# Nanobody mutations against a probable nicotinate-nucleotide adenylyltransferase

The target was a probable nicotinate-nucleotide adenylyltransferase from Hyphomicrobiales.

Target sequence: MWCAAKARLGPPSLPAPVYPHARVRLPYVAPGQSVGLYGGSFDPVHDGHLLVAEQALKVLKLDWVWWLVTPGNPLKNHDPAHSLEARMAAVRSQARHPRRKVLSVEDQLGVRYTADTVAMLTTMRPDVRFVWLMGADNLAGFHRWYQWRSIAARVPIAVIDRPGSRHASLSAPAAQAMAKNRLDGEDACLLSHLQPPVWTFIRGPLSPLSSSAIRAANASQTV

Starting nanobody, numbered sequentially along the chain: QVQLQESGGGLVQAGGSLRLSCAASGNLRYIVDFGWYRQAPGKERELVASITSDGFADYADSVKGRFTISRDNAKNTVYLQMNSLKPEDTAVYYCAAYEGHDGYGGPPSEDDAQYWGQGTQVTVSS

The predicted pose of the binder on its target:
Amino acid sequence: MWCAAKARLGPPSLPAPVYPHARVRLPYVAPGQSVGLYGGSFDPVHDGHLLVAEQALKVLKLDWVWWLVTPGNPLKNHDPAHSLEARMAAVRSQARHPRRKVLSVEDQLGVRYTADTVAMLTTMRPDVRFVWLMGADNLAGFHRWYQWRSIAARVPIAVIDRPGSRHASLSAPAAQAMAKNRLDGEDACLLSHLQPPVWTFIRGPLSPLSSSAIRAANASQTV
Amino acid sequence: QVQLQESGGGLVQAGGSLRLSCAASGNLRYIVDFGWYRQAPGKERELVASITSDGFADYADSVKGRFTISRDNAKNTVYLQMNSLKPEDTAVYYCAAYEGHDGYGGPPSEDDAQYWGQGTQVTVSS
């Protein structure tokens, strides 16, 4: 109740709606509920990813976390090591929190970029309080994401700290550009109630694991 | 498709200045970043400067303080102002464009440039 009592917002000034061209099947969410959107390749999913989702649910007081598993980016020269189906199955197996959903929305929307996904989700469900979730390592390059300011204008953003990126993340160009819109981490539970642009930086326990490190360890295994 | 047209190259004395322009046309919806690259004879092509749609610029150490990249999003044109030119700046200068990435697979690489101009010669005489 303390967090909700601090949310004092004027009428929202929202970017233009963007409608999908086809029907999209989304998990059920009641009007007014909050959903963290956690996008990634998760190739493979590891404890660092699980930490982000757990911290988001706990610290932000979210009702749900949606794991948005990307099918791959055909504009990149780097393909995922594991199939989309295998990566989604691994997330379902390891992220066993009852308030999680695992989906691939981008195939249904016919898009490959987060900015389009966020625009369409917020257009389809303006009654849902979406929050974009990312690790601190993603913040370093966020200013190079397609229409990253559109993402920031449509949803609050939570950045969860991970090993090896803590100090560099606050010096990142996007962090500097959004500095005036930063919510103190102590008030993170208010984030989903606030009008974008708004973001917060959440410190979390350290985890040394990464998808690259797990793939490297697996590749070096010999029987 | 995206087309890039450079202009503004030429011959200049050491210590002089040139301004390069790169006009972009075609389907620019997904273009996020532009870059200027250069290639001297017998050398590999190297990044000189890059700029995002929001104006975040990065520079090679060899040109910091002398070169300035800018863009006019209304005209879809990128500029490279080159001051205090040195003979070692002699190269063919190429405009490049990058489609945005989603960030899910990590930060973009300079090798991810999808579109290139034909290049413009810059020659700096001593």

All structures and binding changes here came from computational prediction, and none was measured.

## CDR2 and CDR3 side chains

The first mutant was D58->I + Y104->F. Binder D58 had formed a salt bridge with target R144, while binder Y104 lay against target G39, G40, T70 and W132. The predicted grip on the target loosened, and the model could not place the binder reliably. Losing the charge pair or the tyrosine hydroxyl could have been responsible.

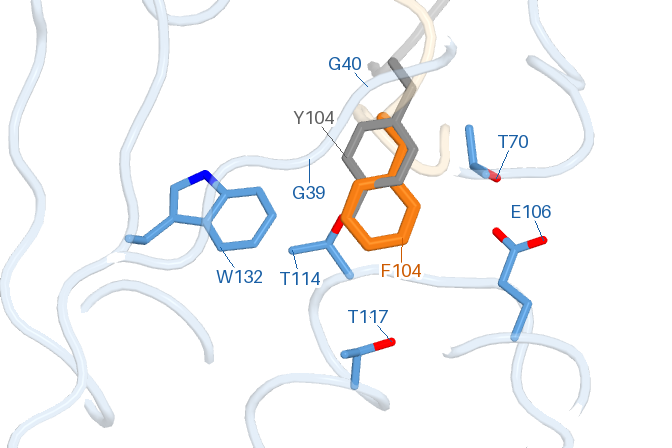
Y104->F near target G39, G40, T70 and W132, with the old side chain gray, the new one orange and target residues blue. Only one of the repeated predictions is pictured each time, with dashes for its possible hydrogen bonds; the discussion ignores those that don't recur across predictions.

Next came E99->I + D102->Q in CDR3. E99 had touched target L75, and D102 had rested against target Y113 and T114, hydrogen bonding to the latter. The computed effect on binding was negative. I99 kept the L75 contact, and Q102 kept bonds to T114 while also reaching target T70, N73 and R112. These contacts did not explain the decline, though removing two negative charges may have mattered.

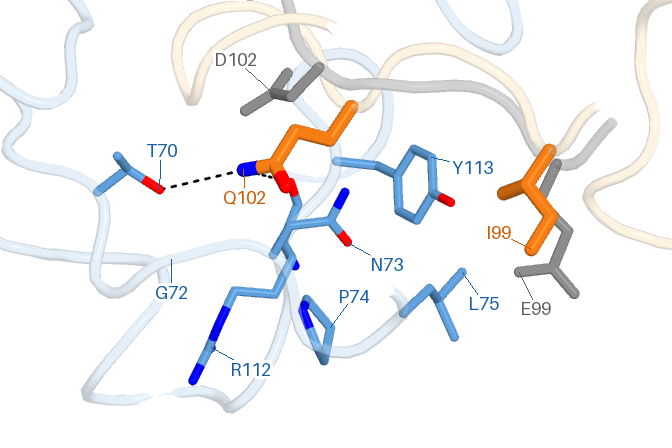
D102->Q + E99->I with target T70, N73, L75, R112 and Y113.

Y98->H + E110->V changed two CDR3 residues that had no consistent contact with the target. The prediction was a better binder, and it became the baseline. Neither new residue engaged the target, but binder S50 and E99 gained hydrogen bonds to target R144 and Y113, respectively. The benefit was presumably indirect, perhaps through loop shape.

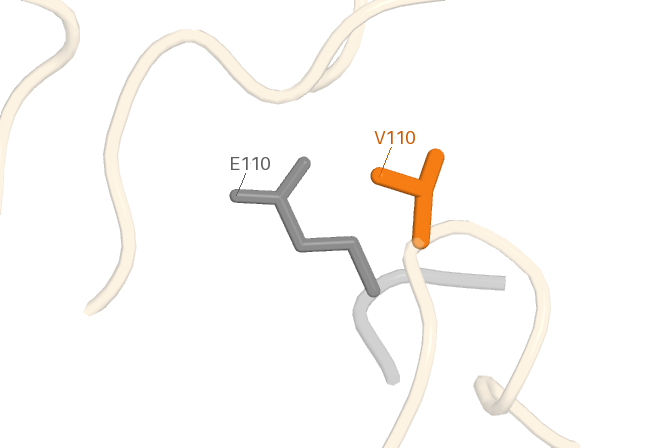
E110->V, with no target residue close enough to draw.

## The loops around target R144 and Y146

In D33->Q + H101->N + Y104->R, the old D33 had a salt bridge to target R144. H101 had touched target W145 and made backbone bonds with R144 and Y146, while Y104 had sat against target G39 and G40 and bonded to target E106 and T114. According to the prediction, the mutant held the target better, so all three mutations were carried forward.

In the shifted pose, Q33 still touched R144, N101 kept the backbone bond to it, and both N101 and R104 met target L75. Binder D102 regained bonds to T114. The D33 salt bridge was evidently dispensable here, but no single mutation could be credited.

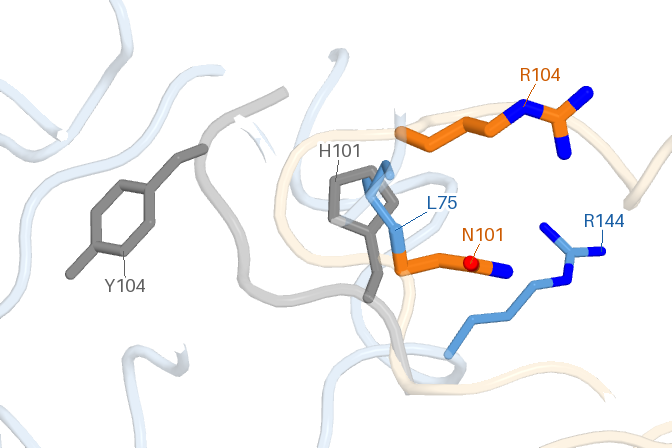
Y104->R + H101->N near target L75 and R144, with the old binder laid onto the new pose.

G100->P + N101->H replaced a glycine that only brushed the target and the asparagine contacting target L75 and R144. The pair likely favored complex formation and became the baseline. The pose moved again: H101 now lay against target N73 and R112, binder G103 bonded to the backbone of target Y146, and binder R104 bonded to target T114. P100 hardly touched anything, so any contribution may have come from restricting the loop's shape.

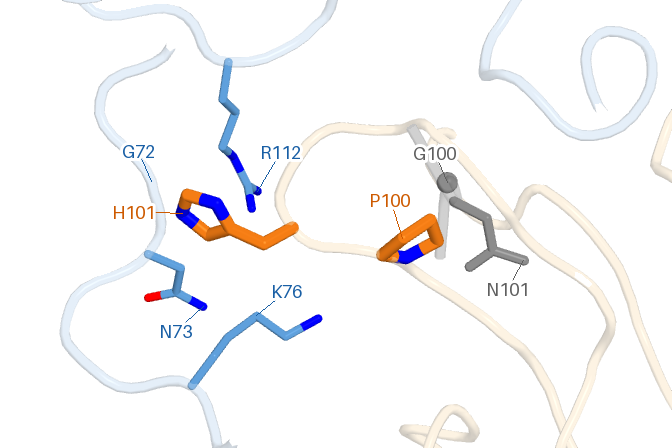
N101->H + G100->P near target N73, K76 and R112, with the old binder laid onto the new pose.

D102->L + G103->V + G105->M altered the middle of CDR3. D102 had only grazed target R112 and Y113, but G103 and G105 had made backbone bonds with target Y146 and R144, respectively. This was predicted to be a strongly affinity-reducing change, and no reliable complex emerged. Glycine permits tight turns and close backbone approach, which bulky side chains may have prevented.

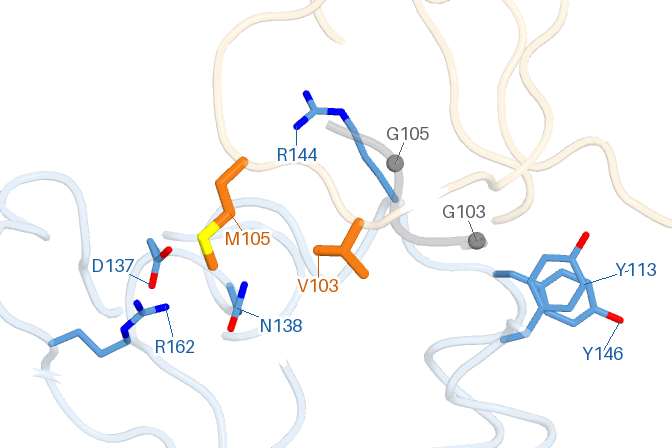
G105->M + G103->V near target R144 and Y146, with the mutant laid onto the baseline pose.

Y30->F + D102->E involved a CDR1 tyrosine nestled against target Y113 and Y146, plus the same lightly engaged aspartate. The modelled grip weakened. F30 kept both aromatic contacts and E102 bonded to target T114, but the binder shifted and its Q33 and D58 lost their bonds to target R144. The local gain probably did not cover that cost.

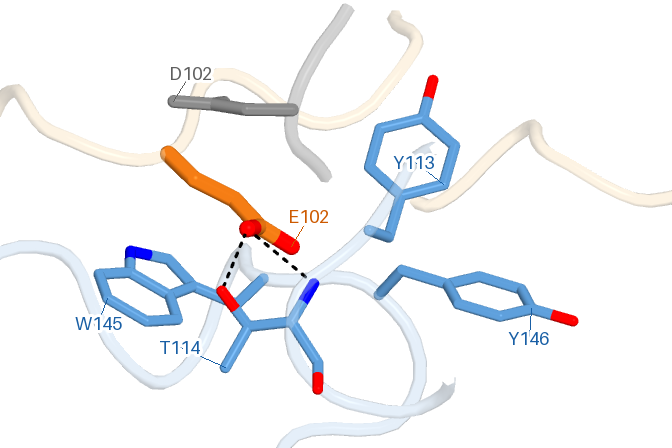
D102->E near target Y113, T114 and W145, with the old binder laid onto the new pose.

## The W148 patch and the T114 region

Q33->E + T52->N + F56->T came next. Q33 had hydrogen bonded to target R144, T52 had skimmed target H143 and R144, and F56 had covered target H143, W148 and P173. The predicted effect on binding was strongly negative, with no dependable pose. Threonine was plausibly too small for that patch of rings, although the other mutations could have contributed.

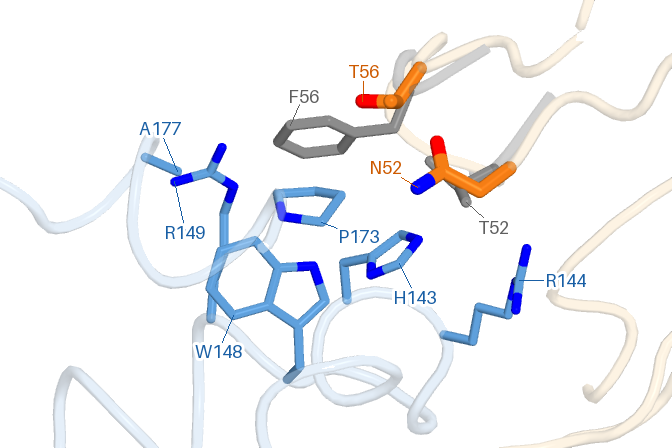
F56->T + T52->N with target H143, R144, W148 and P173.

In D58->T + R104->L + P107->F, D58 had paired with target R144, R104 had bonded to target T114 and leaned on W145, and P107 had just reached R144. The model gave a much worse binder that it could not dock with confidence. Threonine could not form the salt bridge, nor leucine the side-chain hydrogen bond, so two anchors were probably lost together.

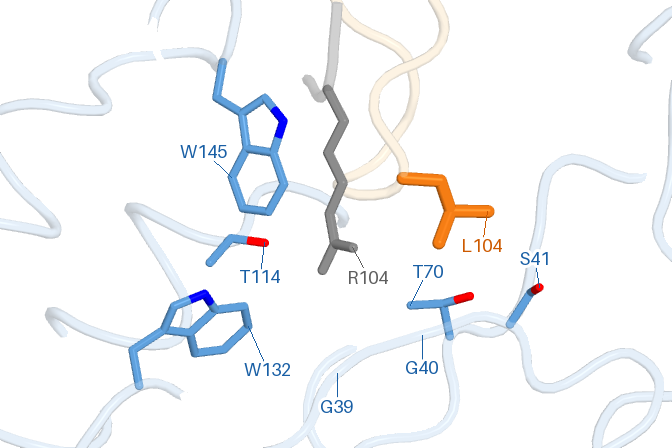
R104->L near target T114, W132 and W145, with the mutant laid onto the baseline pose.

F56->I + R104->G replaced the ring on the target's W148 patch and the arginine at target T114. By the prediction, the mutant was far worse at holding the target. I56 retained all three neighbors, but G104 made only glancing contacts, and binder Q33 and D58 lost their bonds to target R144 as the pose changed. Removing the long arginine may have left CDR3 unsupported.

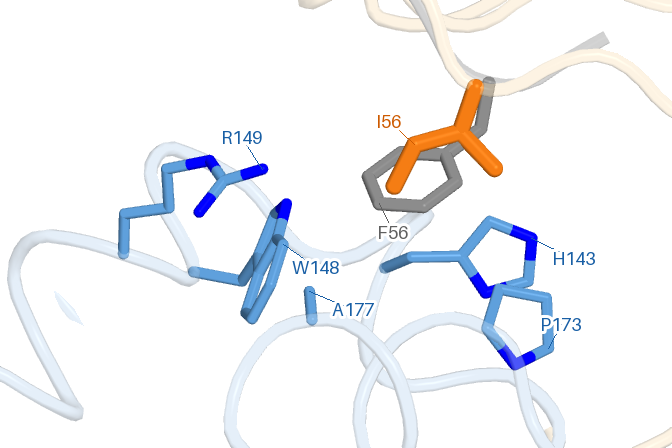
F56->I with target H143, W148 and P173.

## CDR3 and its flanking contacts

R29->D + H101->G changed a CDR1 residue at the edge of target Y146 and the histidine against target N73 and R112. It likely disfavored complex formation. D29 stayed peripheral, G101 made a backbone bond to target K76, and binder G103 lost its bond to Y146. Without the histidine ring, the loop may have settled less favorably.

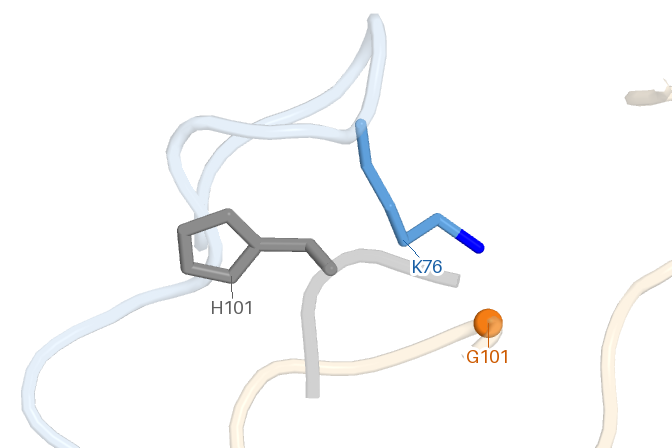
H101->G near target K76, with the old binder laid onto the new pose.

In R104->M + G106->N + Q114->D, R104 had held target T114 and W145, G106 had grazed target R144, and binder Q114 had no lasting contact. The computed affinity fell sharply. M104 touched target G39 and G40, N106 bonded to target W145, and D114 paired with target K76. However, binder D58 lost its salt bridge and binder H101 left target N73, suggesting that the new contacts came at the expense of a better arrangement.

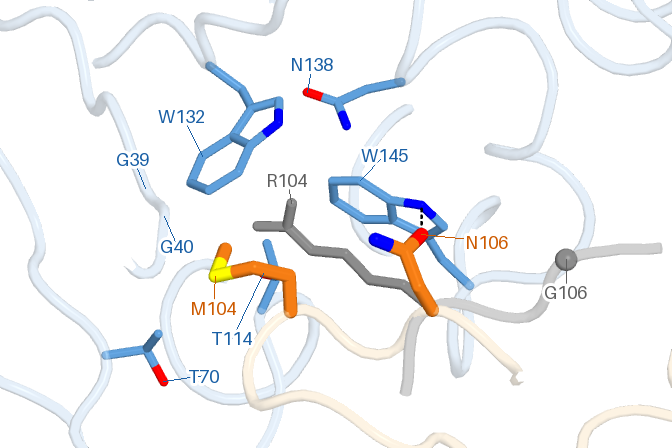
R104->M + G106->N near target G39, G40, T114 and W145, with the old binder laid onto the new pose.

F56->I + G105->S revisited the ring on the target's W148 patch and the glycine bonded to target R144. The predicted grip loosened greatly. I56 again kept its neighbors, but S105 lost the backbone bond and the D58 salt bridge disappeared. Even a small side chain at 105 may have been disruptive, though isoleucine could equally have been a poor substitute for an aromatic ring.

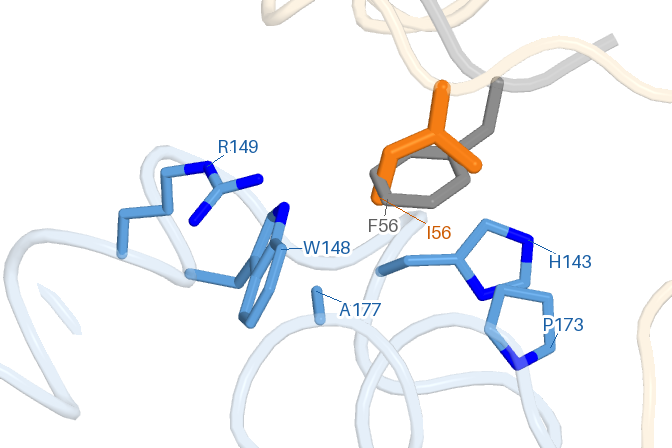
F56->I beside target H143, W148, R149 and P173.

## Charged and aromatic contacts in the CDRs

In D54->V + H101->S + R104->D, D54 had a hydrogen bond to target W148 and a salt bridge to target R149. H101 had engaged target N73 and R112, and R104 target T114 and W145. The modelled effect was strongly negative, leaving no trustworthy pose. Removing a charge pair, shrinking the histidine and reversing the charge at 104 could each have hurt.

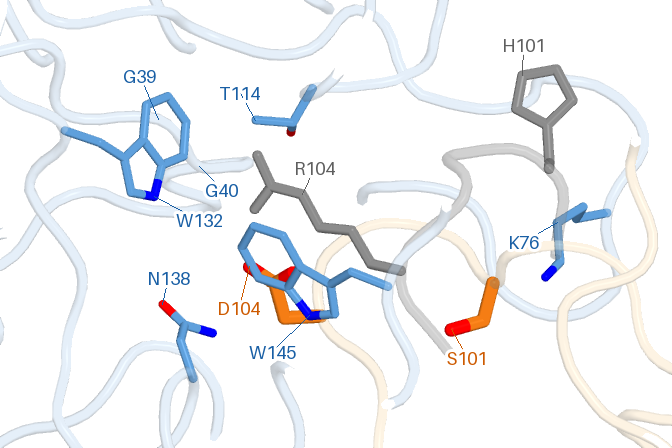
R104->D + H101->S near target K76, T114 and W145, with the mutant laid onto the baseline pose.

V32->R + F56->R replaced a valine against target Y146 and the phenylalanine on the target's W148 patch. The prediction was a far worse binder with no settled placement. Both hydrophobic contacts were exchanged for positive charges, which target R144 and R149 may have repelled.

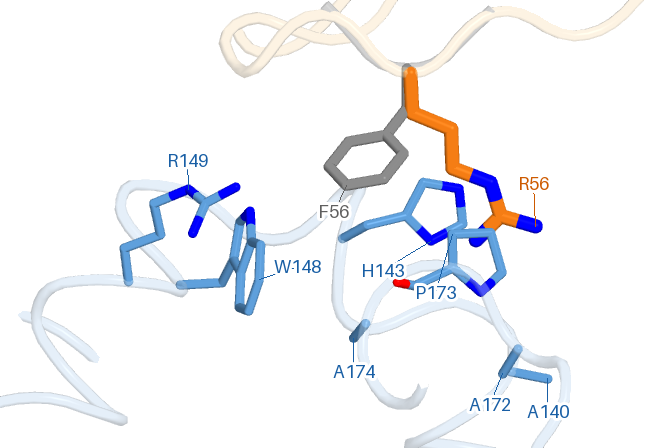
F56->R near target H143, W148, R149 and P173, with the mutant laid onto the baseline pose.

## The interface as a whole

The best design was the baseline reached with G100->P + N101->H. It carried D33->Q, Y98->H, G100->P, Y104->R and E110->V, with position 101 back at histidine. It was predicted to bind far better than the start, with a confidently modelled interface.

Final sequence: QVQLQESGGGLVQAGGSLRLSCAASGNLRYIVQFGWYRQAPGKERELVASITSDGFADYADSVKGRFTISRDNAKNTVYLQMNSLKPEDTAVYYCAAHEPHDGRGGPPSVDDAQYWGQGTQVTVSS

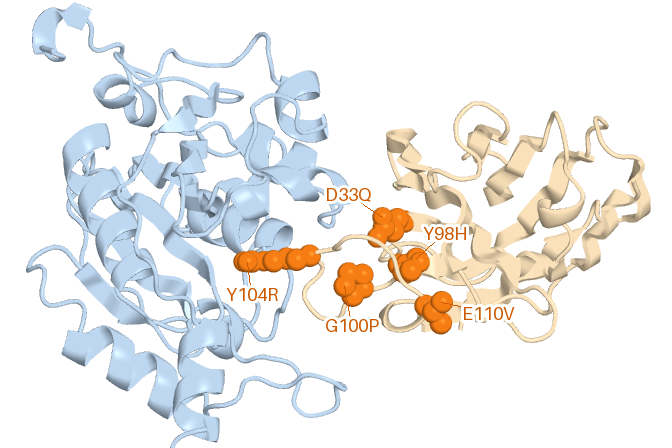
The final complex, with the target pale blue, the binder pale orange and side chains differing from the start as orange spheres.

Every mutant combined several mutations, so individual preferences remained inferences. The predictions favored surrounding target R144 with binder D58's negative charge, Q33's amide and G105's backbone. They also favored acidic D54 at target R149, aromatic F56 on target H143, W148 and P173, and Y30 and V32 against target Y146.

In CDR3, they favored P100, a histidine at 101 against target N73 and R112, aspartate at 102, glycines at 103 and 105, and a long, hydrogen-bonding arginine at 104 reaching target T114 and W145. They argued against adding side chains at those glycines, replacing F56 or R104, removing the CDR2 acids, or trading the R144 bonds for new contacts elsewhere.